The target is a bacterial DUF4242 domain-containing protein.

Target sequence: MYIVVEHTITNPDVFFGLASRVAEAPSGINALQFFPSVSKDRAVCLWEAKSIDALKGFLEHLTAQSSRNTYYTVDSTKAMGLPSKKSAA

Starting nanobody, numbered sequentially along its chain: QVQLQESGGGLVQAGGSLRLSCAASGTLINVFLMGWYRQAPGKERELVAGIIGDDMTIYADSVKGRFTISRDNAKNTVYLQMNSLKPEDTAVYYCAVLFFSYGGSRRLLLYWGQGTQVTVSS

Computed backbone of the complex, before any changes:
């Protein structure tokens, strides 16, 4: 399922420095899109995961010192612009 | 696949400068972050500096004001200018690239260079 995570960023350098740790996410937890604000105090992410609980289990500990997060499941039947299954070259 | 080659490390006296280069080979599509990490003996690898997108830069607090990251997109090369070097900057410096792979997994993939040694003598 697709999940949107809304970050309120309290420490931008710590938050963005976690990118290497995101690459170590468990199998089936995938970051798809990342939309940080110009002011670096907010970001919106699109994730693919089995459930919100699985994604929270990975993200809440990781981001505890740098952001506050809210989560919702995407209605993929009404969403526009979701990533394709394959990247076209 | 993507390969990263660091260069520019070496031995330098405290207060000196070095410029690291990281050349990426292979096809880089949908790059999320290019940057530098370092690992001192007995310590974990830590972020030094990174570029997200075209112009967002991030720095570890320990290097702010002394180090500058830049990128040459035409050459797929990222640079780290390190000024006012201190003995505590002694580490192996690793280039890193994070990008989306849109294959079956759609994962954020992390590639590391082989590392380049920076040694700052007092």
């Amino acid at each position: 399922m697709y999940i949107v995570v809304e970050h309120t960023i309290t420490n931008p350098d710590v938050f963005f420095g976690l990118a290497s740790r995101v690459a170590e996410a468990p199998s089936g937890i995938n970051a798809l899109q990342f939309f940080p604000s110009v002011s670096k105090d907010r970001a919106v992410c699109l994730w693919e995961a089995k459930s919100i609980d699985a994604l929270k289990g990975f993200l809440e500990h990781l981001t505890a010192q740098s952001s506050r997060n809210t989560y919702y499941t995407v209605d993929s039947t009404k969403a526009m612009g979701l990533p394709s299954k394959k990247s076209a070259a | 696949q993507v390969q990263l080659q660091e260069s520019g490390g070496g031995l330098v006296q405290a207060g000196g400068s070095l410029r690291l280069s990281c050349a990426a080979s292979g096809t880089l599509i949908n790059v999320f972050l290019m940057g530098w990490y370092r690992q001192a003996p007995g310590k974990e690898r830590e972020l030094v500096a990174g570029i997200i997108g075209d112009d967002m830069t991030i720095y570890a607090d320990s290097v702010k004001g002394r180090f500058t990251i830049s990128r040459d997109n035409a050459k797929n090369t990222v640079y780290l200018q390190m000024n006012s070097l201190k003995p505590e900057d002694t580490a192996v410096y690793y280039c890193a690239v994070l990008f989306f792979s849109y294959g079956g997994s759609r994962r954020l993939l992390l590639y590391w260079g082989q590392g380049t040694q920076v040694t700052v003598s007092s």

All structures and outcomes here are model predictions, and none has been checked by experiment.

What does S105A do in the nanobody's CDR3? Predicted binding is essentially unchanged. Serine and alanine both only graze the target's Asn30, so the hydroxyl seems to contribute little. The neighboring binder residues Arg106 and Arg107 rearrange their contacts to no net benefit. The starting design remains the reference, the best so far and the base for further edits.

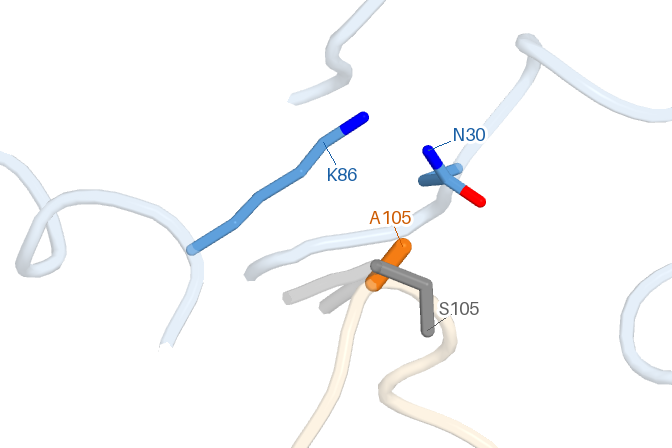
S105A near target Asn30 and Lys86, with the old side chain in gray, the new one in orange and target residues in blue. These views use one predicted model apiece and draw its polar contacts as dashes; a bond that most other predictions lack is treated as absent in the text.

How about L33F in CDR1 together with Y59D in CDR2? The pair is predicted to diminish binding sharply. Leu33 lies at the fringe of the target's Phe16 and Ala19, and Tyr59 just reaches its Asp13. The edited binder cannot be placed reliably. An aspartate might repel Asp13, or the larger ring might crowd CDR1, but the two effects cannot be separated.

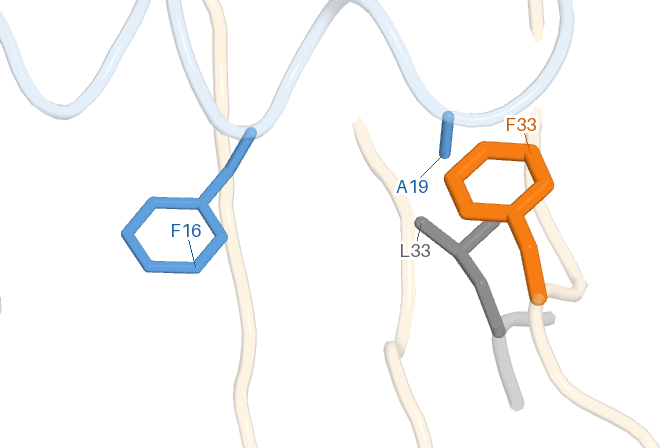
L33F with target Phe16 and Ala19.

What if F32K in CDR1 is paired with Y59N? The calculation strongly disfavors this design. Phe32 rests against the target's Ala19 and Phe34, a nonpolar patch that would be expected to suit a charged lysine poorly. With Tyr59 also replaced and no dependable pose to inspect, that explanation is tentative.

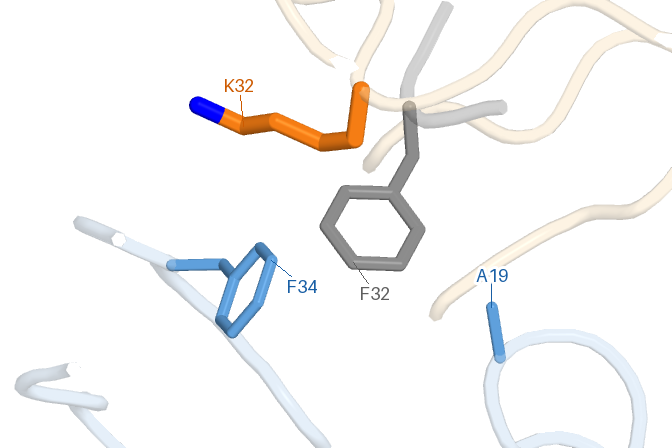
F32K with target Ala19 and Phe34.

And Y59R on its own? It is expected to reduce affinity. Arginine might seem a natural partner for the target's Asp13, but no convincing complex emerges. Tyrosine's slight contact does not explain the loss; its ring may instead support the binder's own structure.

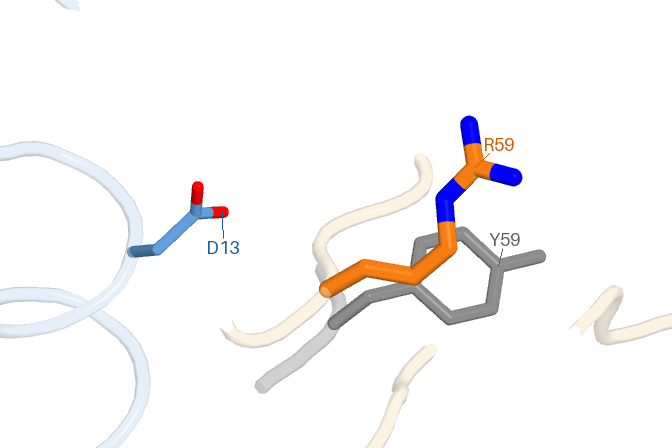
Y59R with target Asp13.

What follows from two CDR3 edits, F100W and L110I? The modelled interaction gets stronger. Phe100 only skims the target's Ala31, Leu32 and Phe34, whereas the larger tryptophan settles against Phe34. Ile110 keeps leucine's contacts with Ser20 and Ala23 on the target helix. The binder's Arg106 and Arg107 also shift, much as they do with S105A. Fuller aromatic packing is a plausible cause, though neither edit is isolated. Both enter the reference.

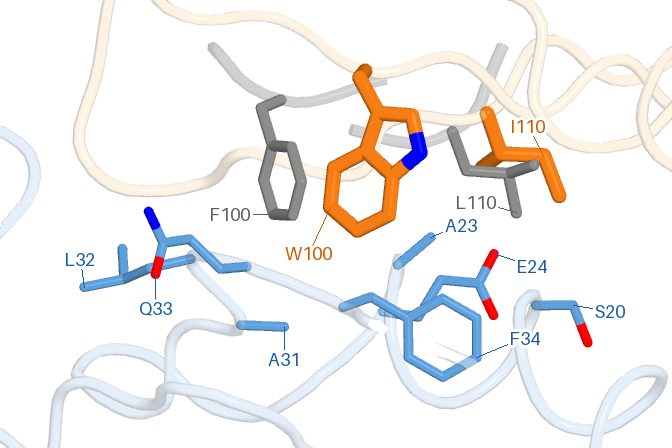
F100W and L110I with target Ser20, Ala23, Glu24 and Ala31 through Phe34.

How does F32L compare with this reference? It is predicted to diminish binding. Phe32 now bridges the target's helical Phe16 and Ala19 and its strand residue Phe34. Leucine loses Phe16 and only brushes the other two. Being hydrophobic is apparently not enough here, and the ring's breadth seems to matter.

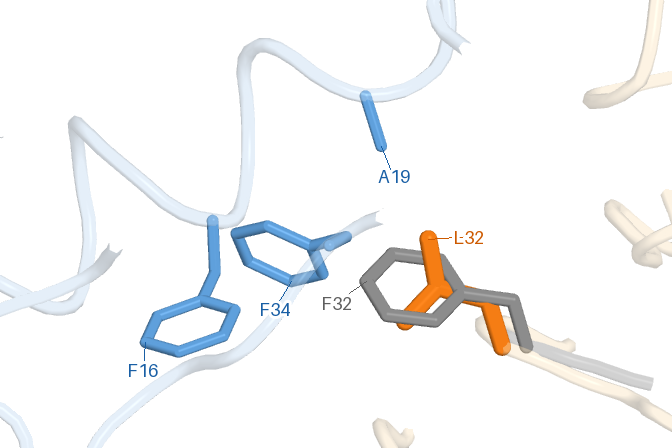
F32L with target Phe16, Ala19 and Phe34.

What happens when T57P in CDR2 accompanies S105Y? The modelled interaction gets weaker. Proline gives up threonine's faint contact with the target's Asp13. Tyr105 reaches much farther than serine, lying against the target's Leu32, Pro83, Ser84 and Lys85 and hydrogen bonding to Glu48. Meanwhile, the binder's Arg106 loses its hydrogen bonds to the backbone of target Ala23 and Ala25, and Arg107 leaves Leu32. These contacts do not reveal which edit is costly.

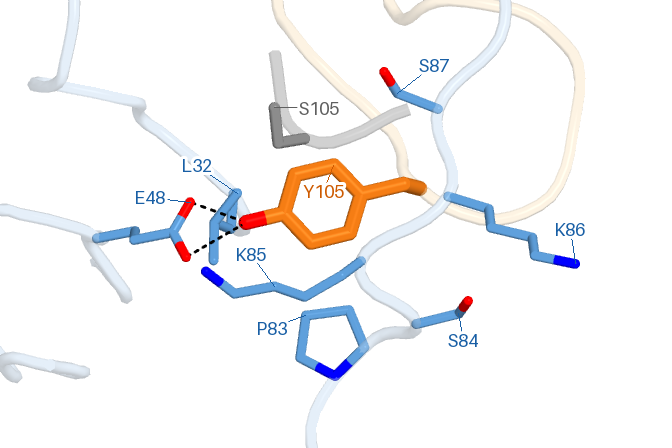
S105Y with target Leu32, Glu48 and Pro83 through Ser87, with the old binder laid onto the new pose.

Where does F32H with R106P lead? This design is disfavored by the calculation. Of the target's Phe16, Ala19 and Phe34, the smaller, more polar histidine holds only Phe34. Proline trades Arg106's hydrogen bonds to the backbone of target Val22, Ala23 and Ala25 for contact with Leu32 and Pro83. The thinner packing at position 32 echoes F32L, but either edit could contribute.

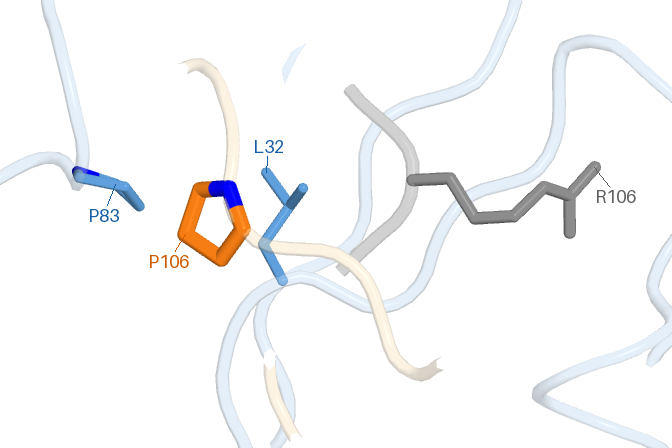
R106P with target Leu32 and Pro83, with the old binder laid onto the new pose.

Suppose S105Y comes with I52V in CDR2 instead? This combination is expected to enhance affinity. Valine, one carbon shorter than isoleucine, still meets the target's Phe16. Tyr105 again hydrogen bonds to Glu48 and covers Leu32, Ser84 and Lys85, while the binder's Arg106 and Arg107 lose the same contacts as before. The two S105Y designs look alike around the tyrosine yet fare differently, so the accompanying edit appears to matter. I52V and S105Y are carried forward.

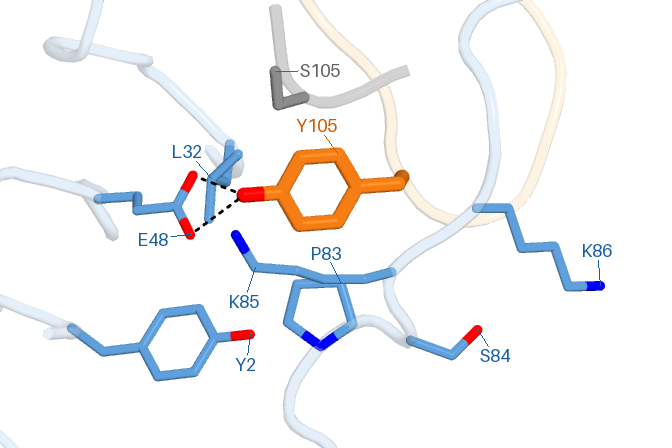
S105Y with target Tyr2, Leu32, Glu48 and Pro83 through Lys86, with the old binder laid onto the new pose.

What does R106P do alone in this setting? It is predicted to boost binding. Arg106 now has only glancing contact with the target's Ala31 and Leu32, so there is little to sacrifice. Proline's compact ring fits against Leu32 and Pro83, while the binder's Trp100 gains contact with Ala31 and Tyr105 with Glu48. Proline may also steady CDR3 by restricting its backbone. It joins the reference.

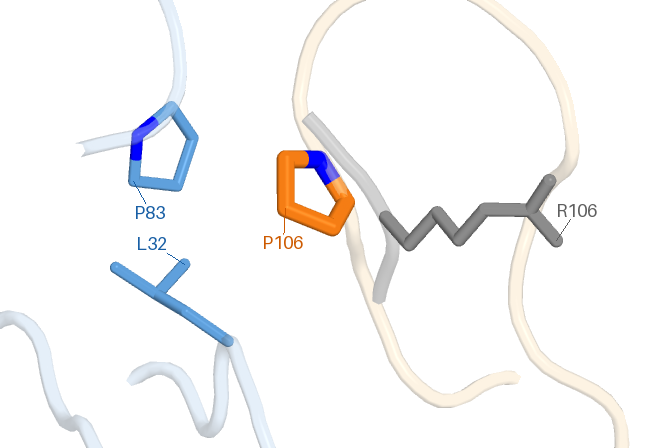
R106P with target Leu32 and Pro83.

What about Y102S, also in CDR3? Predicted affinity stays about level. Neither side chain touches the target consistently, which probably explains the tolerance. The binder's Leu98 picks up target Ser20, while Pro106 slips off Leu32 and Pro83 and Ile110 leaves Glu24. The reference keeps its tyrosine.

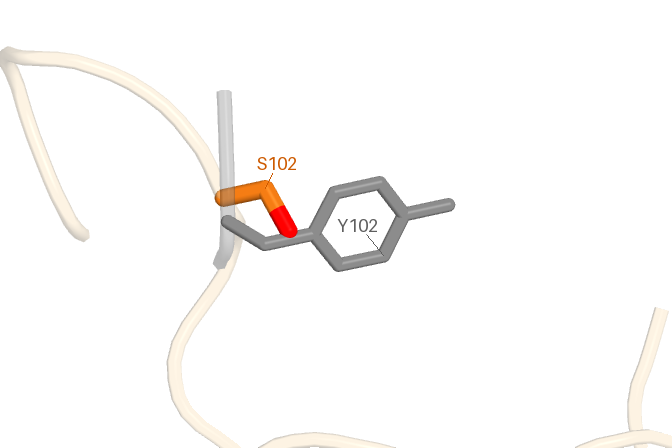
Y102S, with no target residue near enough to be drawn.

How does the design respond to L98G, near the start of CDR3? The modelled interaction gets much weaker. Leucine sits against the target's Ala19, while glycine makes no lasting contact, and the binder's Ile110 also loses target Glu24. Removing the side chain entirely may leave a gap, make the base of the loop too flexible, or both.

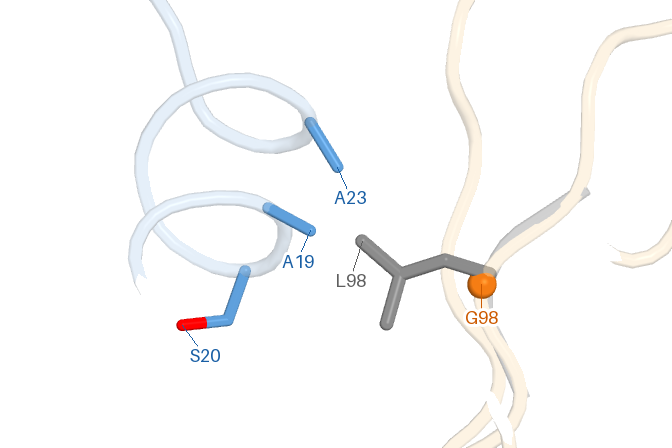
L98G with target Ala19, Ser20 and Ala23.

And if F32L and L98G are combined? They are expected to reduce affinity greatly, in keeping with their separate results. Leu32 holds only the target's Phe34, and neither edited position packs against Ala19. Farther off, the binder's Glu44 loses a salt bridge to target Arg21, and Ile110 and Trp112 lose their hold on Glu24. A new contact between binder Met56 and target Pro12 evidently cannot compensate.

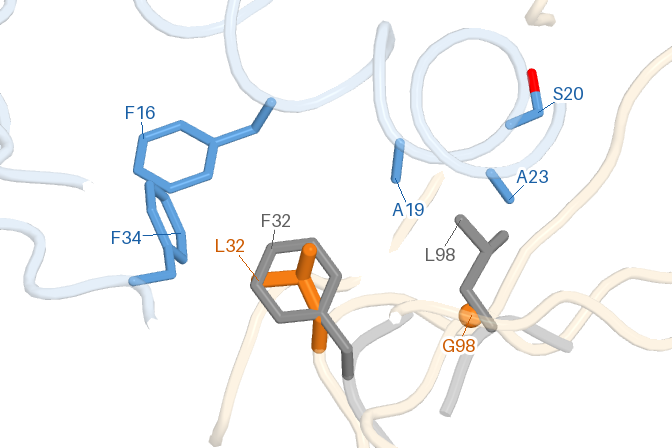
F32L and L98G with target Phe16, Ala19, Ser20, Ala23 and Phe34.

What comes of T57P with F99R in CDR3? The calculation favors the pair, although the contacts do not show why. Position 57 only grazes the target's Asp13 either way, neither residue at 99 engages the target steadily, and the binder's Trp100 actually loses Phe34. Proline, then, is not unfavorable at 57 in every setting. Both edits pass into the reference.

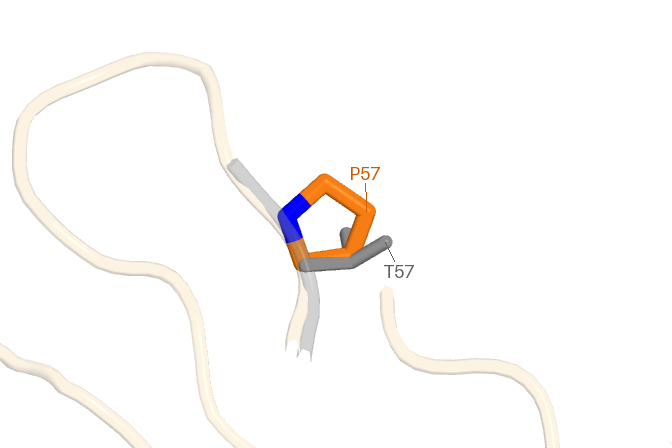
T57P, with no target residue near enough to be drawn.

What is the effect of I58V in CDR2? It is predicted to diminish binding severely. Ile58 spans the target's Asp13 and Phe16, whereas valine retains only Asp13. The backbone hydrogen bond from binder Tyr59 to Asp13 disappears too. The same shortening preserves contact with Phe16 at position 52, but here the extra carbon seems necessary to reach the ring.

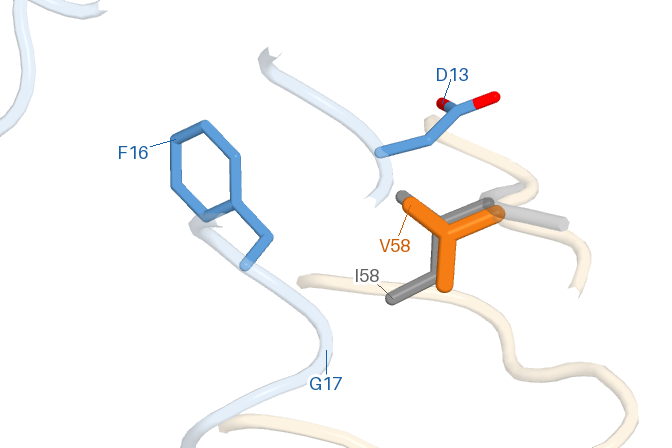
I58V with target Asp13, Phe16 and Gly17.

How do Y59W and L98R fare together? Modelled binding becomes far weaker. In the reference, Tyr59's backbone bonds to the target's Asp13 and Leu98 meets Ala19; after the edits, the binder's placement is uncertain. A long, charged arginine may fit badly against the helix, but every earlier design replacing Tyr59 is also disfavored, so either edit could be responsible.

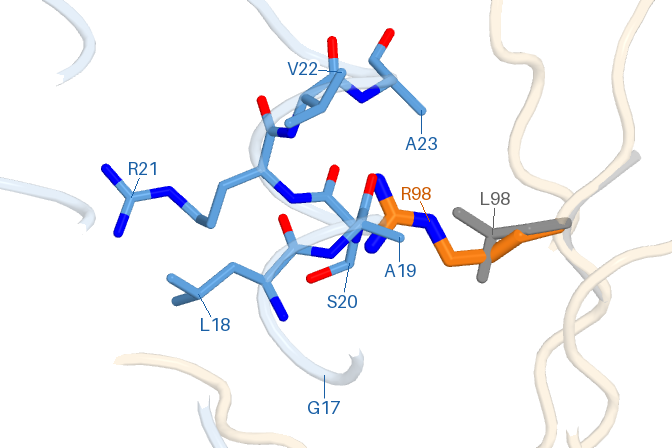
L98R with target Gly17 through Ala23, with the variant laid onto the earlier design's pose.

What about I58T with Y105S? This design is heavily disfavored by the calculation and has no reliable pose. Threonine puts a shorter, polar side chain where Ile58 meets the target's Phe16. Serine removes a ring that covers target Leu32, Glu48, Pro83, Ser84 and Lys85 and whose hydroxyl bonds to Tyr2 and Glu48. Two separate anchors are probably weakened at once.

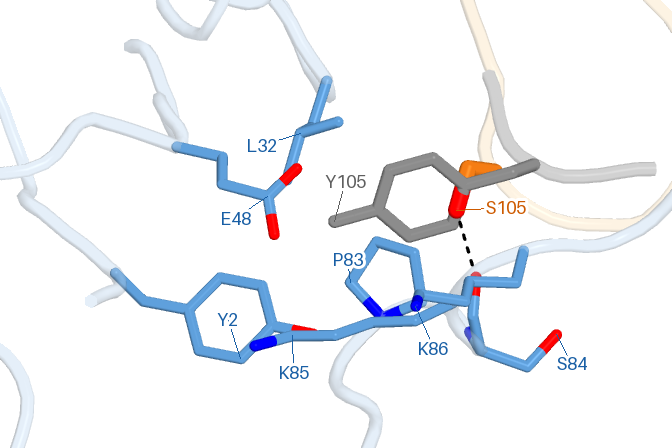
Y105S with target Tyr2, Leu32, Glu48 and Pro83 through Lys86.

Where does L98A leave the design? Expected affinity hardly changes. Alanine only brushes the target's Ala19, and the binder's Trp100 regains Phe34. Leucine's full bulk therefore seems dispensable, suggesting that glycine's penalty comes from backbone flexibility or from losing the last side-chain carbon. The reference keeps Leu98.

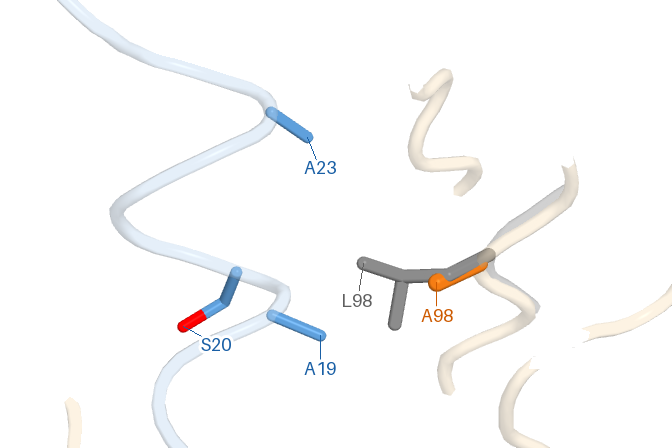
L98A with target Ala19, Ser20 and Ala23.

What happens with the adjacent CDR1 edits F32N and L33V? They are predicted to diminish binding greatly. Asn32 loses the target's Phe16 and scarcely reaches Ala19 and Phe34, while position 33 stays peripheral. Binder Leu47 and Ile110 lose target Gly17 and Glu24, respectively, though Leu98 gains Ser20 and Trp100 gains Phe34. Losing the phenyl ring fits the other results at position 32, but L33V may share the cost.

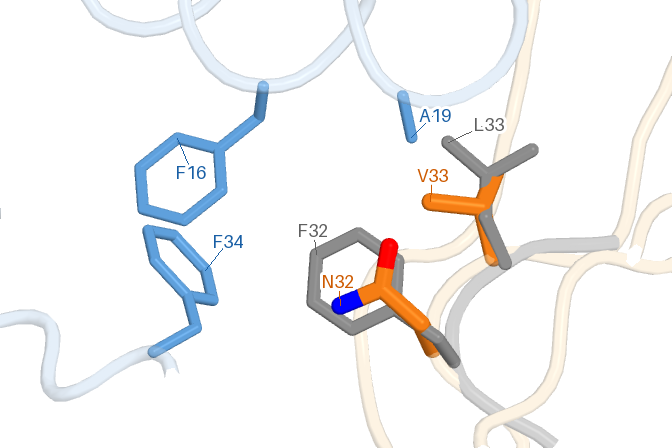
F32N and L33V with target Phe16, Ala19 and Phe34.

The best design overall carries I52V, T57P, F99R, F100W, S105Y, R106P and L110I. It has a confidently modelled interface and is predicted to bind far more strongly than the starting nanobody.

Final sequence: QVQLQESGGGLVQAGGSLRLSCAASGTLINVFLMGWYRQAPGKERELVAGIVGDDMPIYADSVKGRFTISRDNAKNTVYLQMNSLKPEDTAVYYCAVLRWSYGGYPRLLIYWGQGTQVTVSS

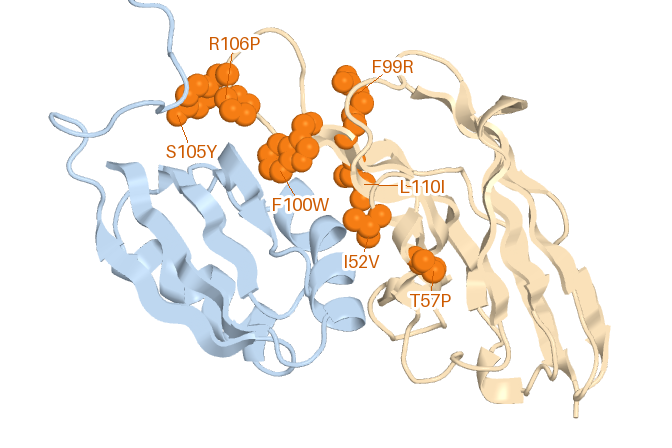
The whole final complex, with the target in pale blue, the binder in pale orange and side chains that differ from the start as orange spheres.

So what does this target want from a binder? The predictions favor close nonpolar packing along its helix, especially around Phe16 and Ala19. On the binder, that means phenylalanine at 32 and isoleucine at 58, supported by Val52 and Met56, with leucine or alanine at 98. Leu108 and Ile110 continue the packing along the helix. Polar contacts flank it, with binder Lys64 and the Tyr59 backbone meeting target Asp13, Glu44 meeting Arg21, and Trp112 meeting Glu24.

Around the target's Leu32 and Pro83, the predictions favor rings in CDR3: tryptophan at 100, proline at 106, and a tyrosine at 105 whose hydroxyl can reach target Tyr2 and Glu48. Of these, only proline is shown to help as a single edit. The calculations argue against smaller or polar residues at binder positions 32 and 58, glycine at 98, and replacing Tyr59, even with a charge that looks complementary.